The target was the tail fiber assembly protein from Enterobacterales.

Target sequence: KPHFVATFRAKADSEISWRQDAVDAGIATDEETSTLTQWKKYRVLLMRVDTSTAPDIEWPTPPAAQAR

Starting nanobody, numbered sequentially along its chain: EVQLVESGGGLVQPGGSLRLSCAASGGTISDLILGWFRQAPGKEREFVAAILAPFGVAAYADSVKGRFTISADNSKNTAYLQMNSLKPEDTAVYYCAKIGARGPYDWGQGTLVTVSS

All structures and binding outcomes here were computed, and none was measured.

## Mutant 1: L52V, F55N

In the binder's CDR2, L52 lay against target F8, W39 and Y42, and F55 against target T35, Q38, W39 and Y42. The L52V/F55N mutant was predicted to bind less tightly than the starting design. It could not be placed reliably, perhaps because the smaller side chains covered too little of this aromatic patch.

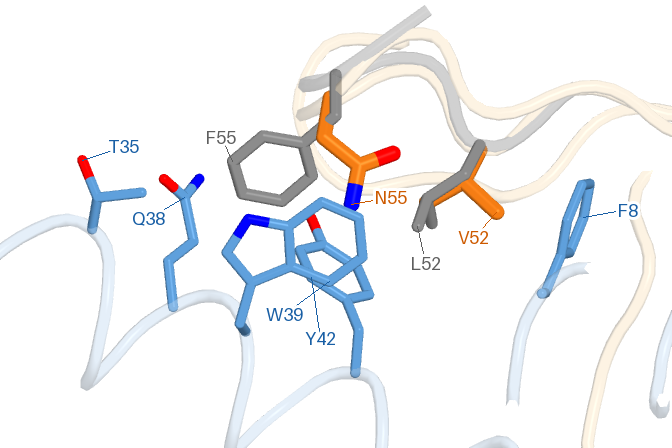
L52V and F55N overlaid on the earlier pose, with old side chains gray, new ones orange and target F8, T35, Q38, W39 and Y42 blue. In every panel, a dashed line is a polar contact in that particular model; the discussion ignores those that don't recur across predictions.

## Mutant 2: L52A, A101Q, R102N

L52A shortened the same leucine, while A101Q and R102N replaced CDR3 residues that rested on target R48 and grazed target I57, respectively. Against the best design so far, this mutant lost on predicted affinity. No dependable pose emerged. Alanine probably fell short of the target's aromatic rings, though the CDR3 replacements may also have mattered.

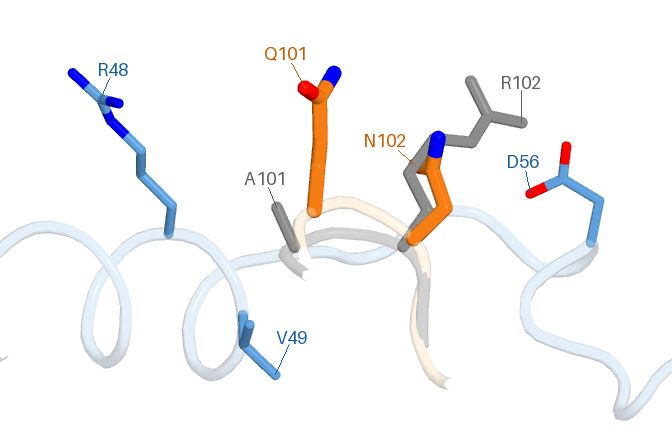
A101Q and R102N overlaid on the earlier pose, near target R48, V49 and D56.

## Mutant 3: L52Y, F55H, G103N

L52Y and F55H changed residues that both met target W39 and Y42, and G103N replaced a glycine that skimmed target I57. Relative to the best design so far, they made the modelled interaction weaker. The binding mode was uncertain. More polar rings may have suited the patch poorly, and tyrosine may have needed more room than leucine.

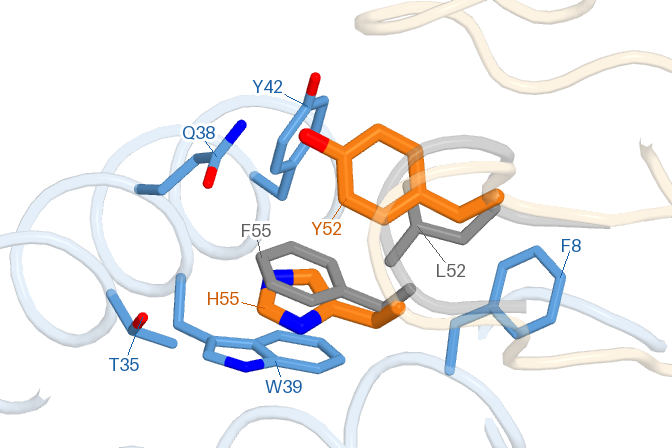
L52Y and F55H on the earlier pose, with target F8, T35, Q38, W39 and Y42.

## Mutant 4: A50W, I51L

Binder A50 sat against target F4 and F8, while its neighbour I51 only brushed F8. The prediction for A50W with I51L was a setback. The mutant had no well-defined position on the target, plausibly because tryptophan could not fit where a methyl group had been.

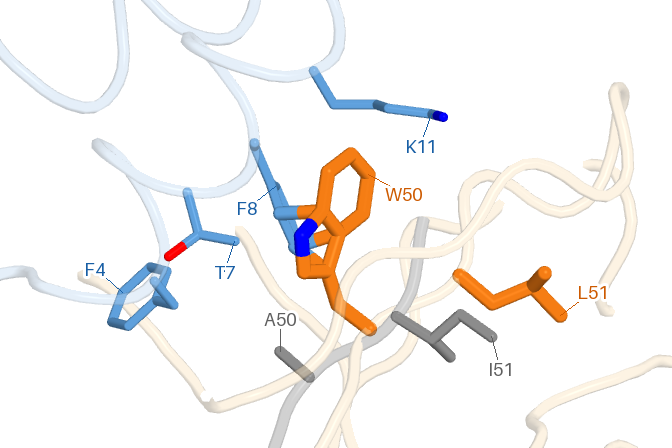
A50W and I51L beside target F4, T7, F8 and K11.

## Mutant 5: F55D, I99K, G100Y

F55D removed the ring next to target W39 and Y42. In CDR3, I99K replaced a residue touching target F4, and G100Y one just within reach of target V49. The complex was predicted to be less tight than with the best design so far. Its geometry was unresolved, but putting charges at hydrophobic contacts was a likely cost, since charged groups resist giving up their water.

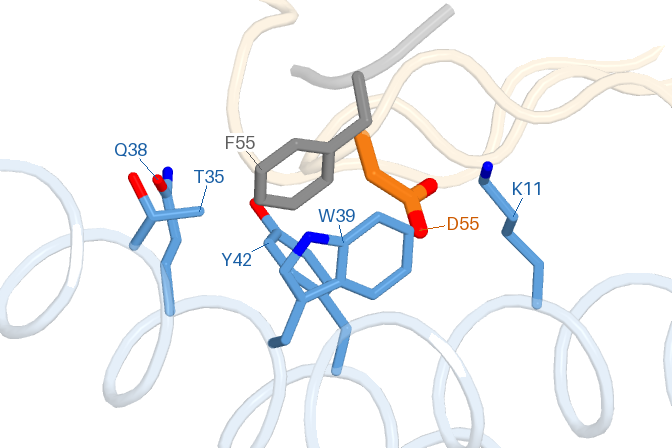
F55D on the earlier pose, among target K11, T35, Q38, W39 and Y42.

## Mutant 6: F55L, I99D, P104E

Binder F55 lay along the target helix from T35 to Y42, I99 met target F4, and P104 leaned on target W59. With F55L, I99D and P104E, the mutant lost to the best design so far on computed affinity. No trustworthy placement was found. Leucine kept position 55 hydrophobic but lacked the ring, and the acids were probably poor partners for aromatic surfaces.

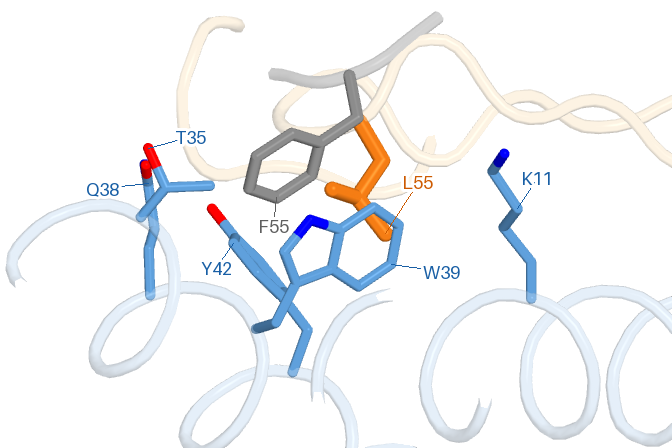
F55L superposed on the earlier pose, with target K11, T35, Q38, W39 and Y42.

## Mutant 7: L32M, L52A

L32M altered a CDR1 residue in faint contact with target Y42, and L52A trimmed the leucine facing target F8, W39 and Y42. The pair weakened the predicted interaction relative to the best design so far. The pose was again unclear. As L52A was shared with mutant 2, lost packing there was a reasonable suspect, although it was never tested alone.

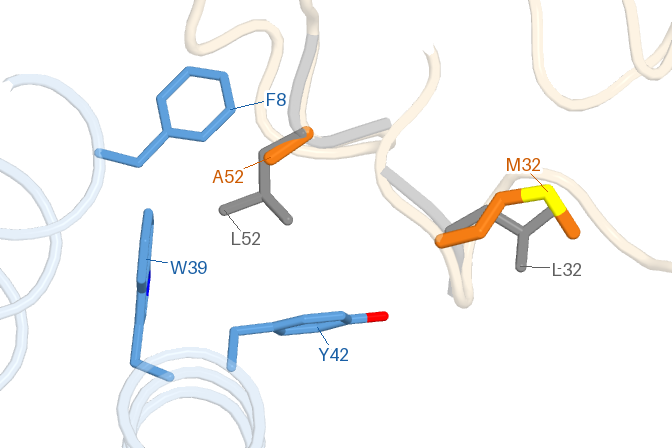
L32M and L52A on the earlier pose, beside target F8, W39 and Y42.

## Mutant 8: S30T, L32I, A59T

Binder S30 and L32 both grazed target Y42, and binder A59 rested on target F4, T7 and F8. In the prediction, S30T, L32I and A59T amounted to a roughly neutral change, and they were not kept. T30 and I32 each formed a backbone hydrogen bond to Y42, while T59 still met F4 and F8 but no longer T7. Small gains and losses may have cancelled.

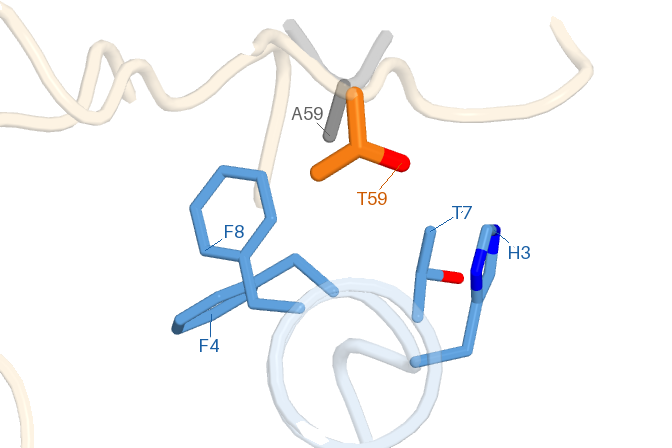
A59T next to target H3, F4, T7 and F8.

## Mutant 9: I51F, A58K, A59G

I51F and A58K enlarged residues that lightly touched target F8 and, in the case of A58, T7. A59G removed the methyl group facing target F4, T7 and F8. This mutant was expected to bind less tightly than the best design so far. It gave no reliable complex. Glycine may have cost packing and loosened the strand, or the larger residues may have distorted CDR2.

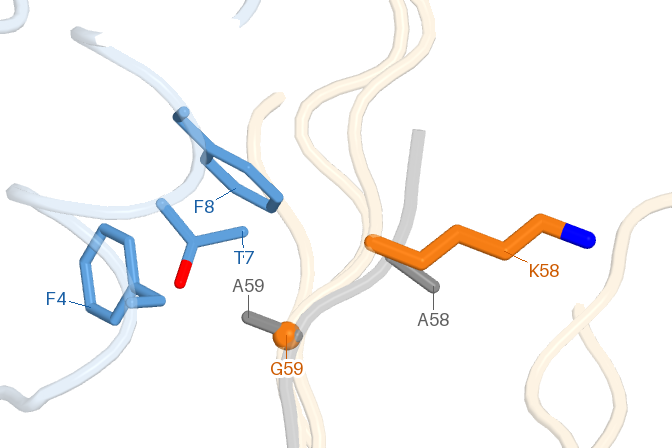
A58K and A59G on the earlier pose, with target F4, T7 and F8.

## Mutant 10: S30K, A50V

S30K put a charge at a position brushing target Y42, and A50V enlarged the alanine against target F4 and F8. Against the best design so far, the mutant lost on modelled affinity. Its orientation could not be established. Together with mutant 4, this suggested little spare room at position 50, though the lysine could also have been responsible.

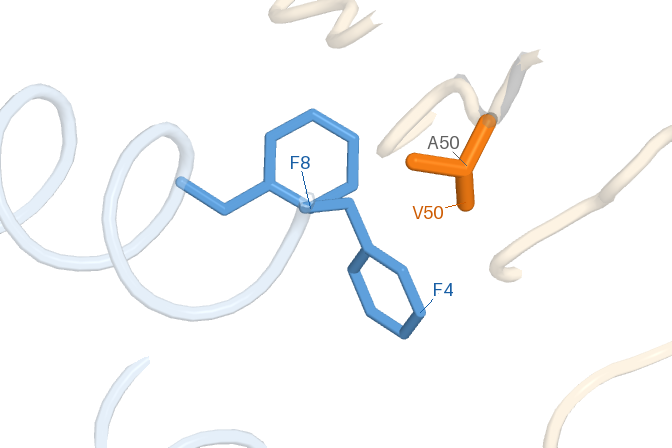
A50V overlaid on the earlier pose, facing target F4 and F8.

## Mutant 11: D31L, I51V, L52W

Binder D31 made a salt bridge with target K41 and a backbone hydrogen bond to target Y42. Binder I51 skimmed target F8, and L52 sat on the aromatic patch. Relative to the best design so far, D31L, I51V and L52W made the computed interaction weaker. No convincing pose resulted. Leucine could not keep the salt bridge, and tryptophan may have overfilled the space at position 52.

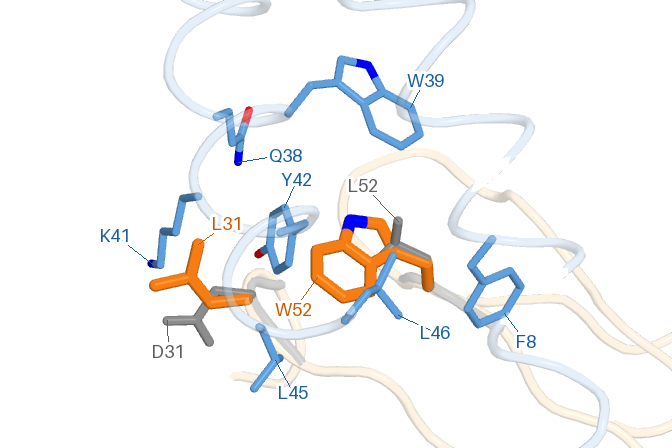
D31L and L52W on the earlier pose, with target F8, Q38, W39, K41, Y42, L45 and L46.

## Mutant 12: S30G, F55E

S30G replaced a serine at the edge of target Y42, and F55E replaced the ring lying on target T35, Q38, W39 and Y42. The computed result was a setback. The contacts could not be read with confidence, but, as with aspartate earlier, an acid was probably a poor substitute for a broad nonpolar face.

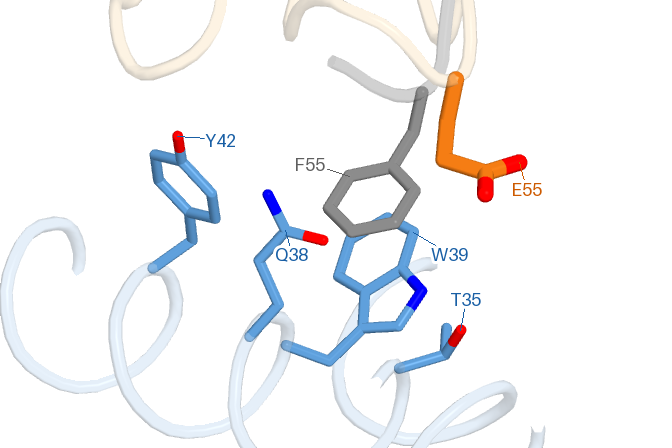
F55E on the earlier pose, alongside target T35, Q38, W39 and Y42.

## Mutant 13: D31H, R102F

D31H removed the acid paired with target K41, and R102F changed an arginine in marginal contact with target I57. The mutant was predicted to hold the target less tightly than the best design so far did. Its placement remained doubtful. Losing the salt bridge may have mattered in this background, but the replacements could not be separated.

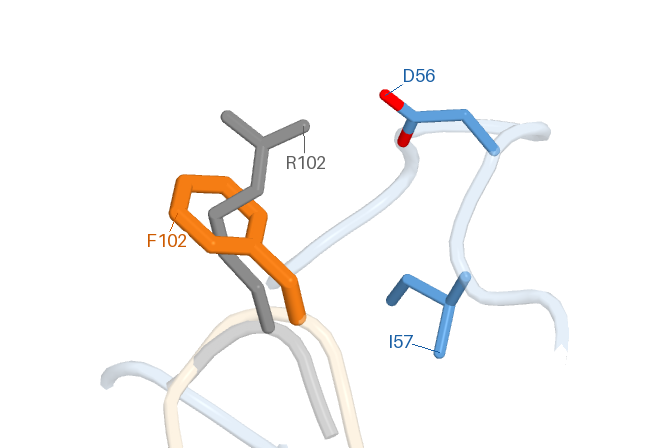
R102F superposed on the earlier pose, near target D56 and I57.

## Mutant 14: P54F, A101P, G103R

Binder P54 rested on target Y42 and A101 on target R48, while G103 only grazed target I57. Against the best design so far, the P54F/A101P/G103R mutant won on predicted affinity by a wide margin, and all three replacements were carried forward.

The binder shifted on the target. F54 lay against Q38 and Y42 and made a backbone hydrogen bond to Y42, P101 made one to R48, and R103 had no persistent partner. Elsewhere, binder S30 gained a backbone hydrogen bond to Y42 and D31 a hydrogen bond to Q38, while P104 left target W59. The new ring probably covered more of the helix, and proline may have stiffened CDR3, but no replacement could be credited alone.

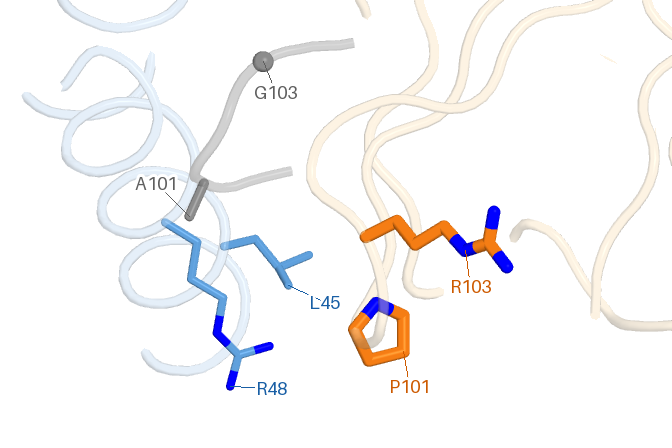
A101P and G103R with target L45 and R48, the old binder overlaid on the new pose.

## Mutant 15: L52I, A59D

In the updated binder, L52 still met target F8, W39 and Y42, and A59 met target F4 and F8. Relative to this design, L52I with A59D made the predicted interaction much weaker.

I52 kept the same partners, and D59 lay against target F4, T7 and F8 with hydrogen bonds to H3 and T7. However, the pose moved: binder D31 lost its hydrogen bond to Q38, and binder L32 and A53 lost their backbone bonds to Y42. A charge beside the phenylalanines, or the different branching of isoleucine, may have pushed the binder out of register.

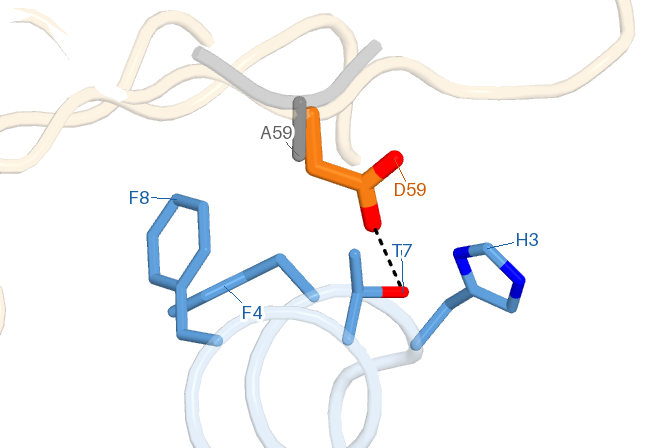
A59D among target H3, F4, T7 and F8.

## Mutant 16: D31F, L32D

In CDR1, D31 formed a hydrogen bond to target Q38, and L32 a backbone hydrogen bond to target Y42. The prediction for D31F with L32D was an improvement, and both were added to the best design so far.

In a shifted pose, F31 lay against Q38 and D32 kept the backbone bond to Y42, although binder S30 lost its own. The flat ring may have offered more contact surface than the acid did. D31 had also stopped pairing with target K41 after mutant 14, which might explain why it could be spared here, unlike in mutants 11 and 13. The contacts did not show what D32 added.

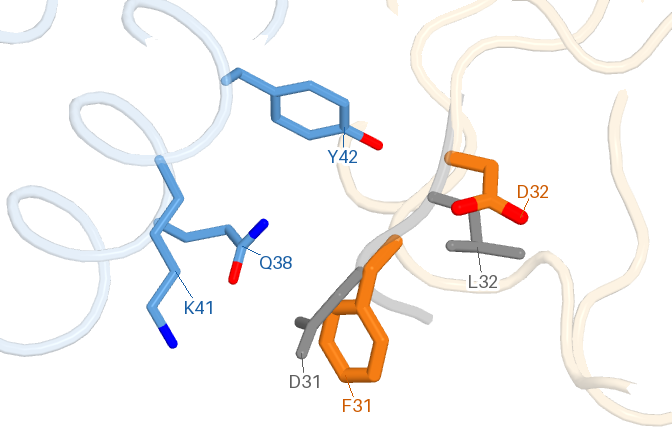
D31F and L32D beside target Q38, K41 and Y42.

## Mutant 17: L52E, V57M, A58W

Binder L52 sat on target F8, W39 and Y42, binder V57 sat on target F8, K11 and W39, and A58 brushed F8. With L52E, V57M and A58W, the complex was predicted to be far less tight than with the best design so far. No credible arrangement was found. Burying glutamate among aromatic rings was a likely penalty, possibly compounded by extra bulk at positions 57 and 58.

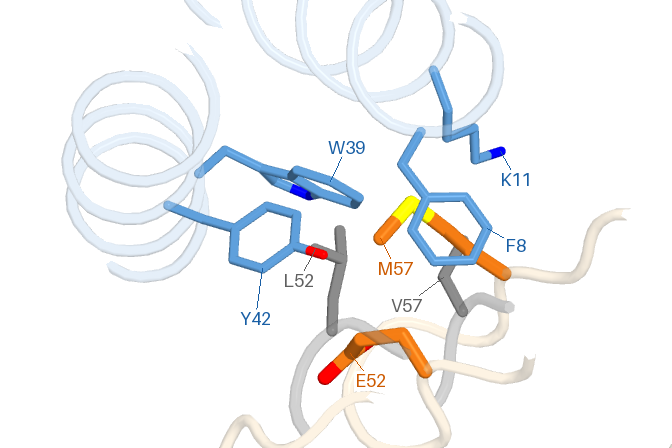
L52E and V57M with target F8, K11, W39 and Y42.

## Mutant 18: D32I, I99F

Binder D32 had a backbone hydrogen bond to target Y42, and I99 touched target F4 and V49. Against the best design so far, the D32I/I99F mutant lost heavily on predicted affinity.

Both new residues kept those contacts, but the binder moved, and its V57 came away from target W39 and its P101 from target R48. The larger F99 may have acted as a wedge. Isoleucine at position 32 had been tolerated in mutant 8, but in a different background, so losing the aspartate could also have contributed.

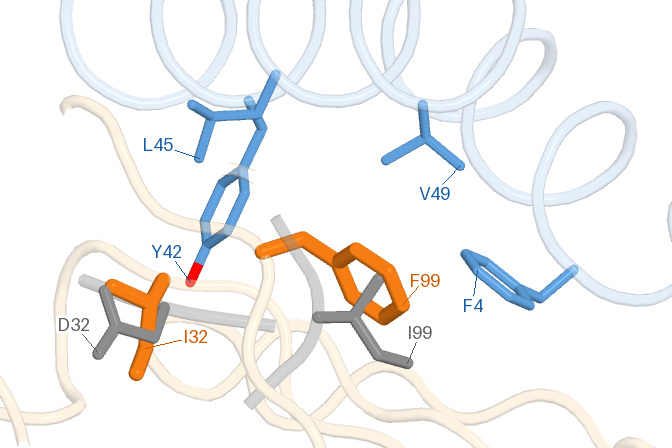
D32I and I99F with target F4, Y42, L45 and V49.

## The resulting design

The best design overall was mutant 16, carrying D31F, L32D, P54F, A101P and G103R. It was predicted to bind far better than the starting nanobody, with moderate confidence in the modelled interface.

Final sequence: EVQLVESGGGLVQPGGSLRLSCAASGGTISFDILGWFRQAPGKEREFVAAILAFFGVAAYADSVKGRFTISADNSKNTAYLQMNSLKPEDTAVYYCAKIGPRRPYDWGQGTLVTVSS

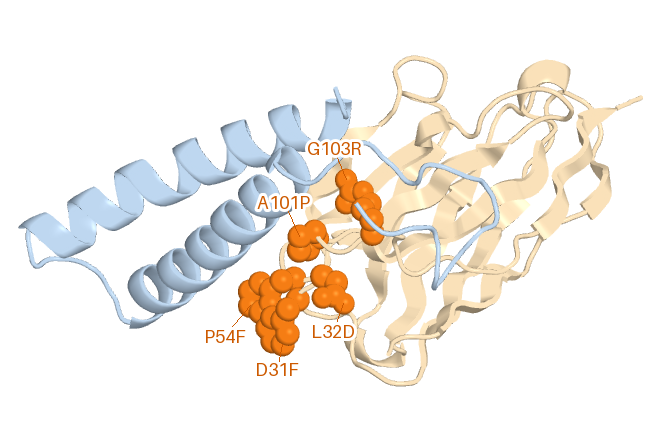
The whole final complex, with the target pale blue, the binder pale orange and side chains that differ from the start as orange spheres.

## What the predictions favored

The predictions favored a closely fitted, mostly nonpolar surface over target F4, F8, W39 and Y42. Because replacements always came in groups, the preferences at single positions remained inferences.

CDR2 carried much of the interface, with leucine at 52 and valine at 57 on the aromatic patch and small side chains at 50 and 59 facing target F4 and F8. Threonine was tolerated at 59. Binder phenylalanines at 31, 54 and 55 gathered around target Q38, and the latter two also covered Y42, which made backbone hydrogen bonds with binder positions 32, 53 and 54.

Aliphatic residues extended this surface: binder I33 on target Y42, L45 and L46, I99 on target F4 and V49, and P101 on target L45 and R48. The binder's framework residues R45, Y95 and W107 met target W59, and W107 also formed a hydrogen bond to target D56, but these were never varied.

The predictions argued against charges at binder positions 52, 55, 59 and 99, extra bulk at 50 or 99, and every tested departure from L52 or F55. They also discouraged changes that kept or added local contacts while shifting the binder off its partners elsewhere.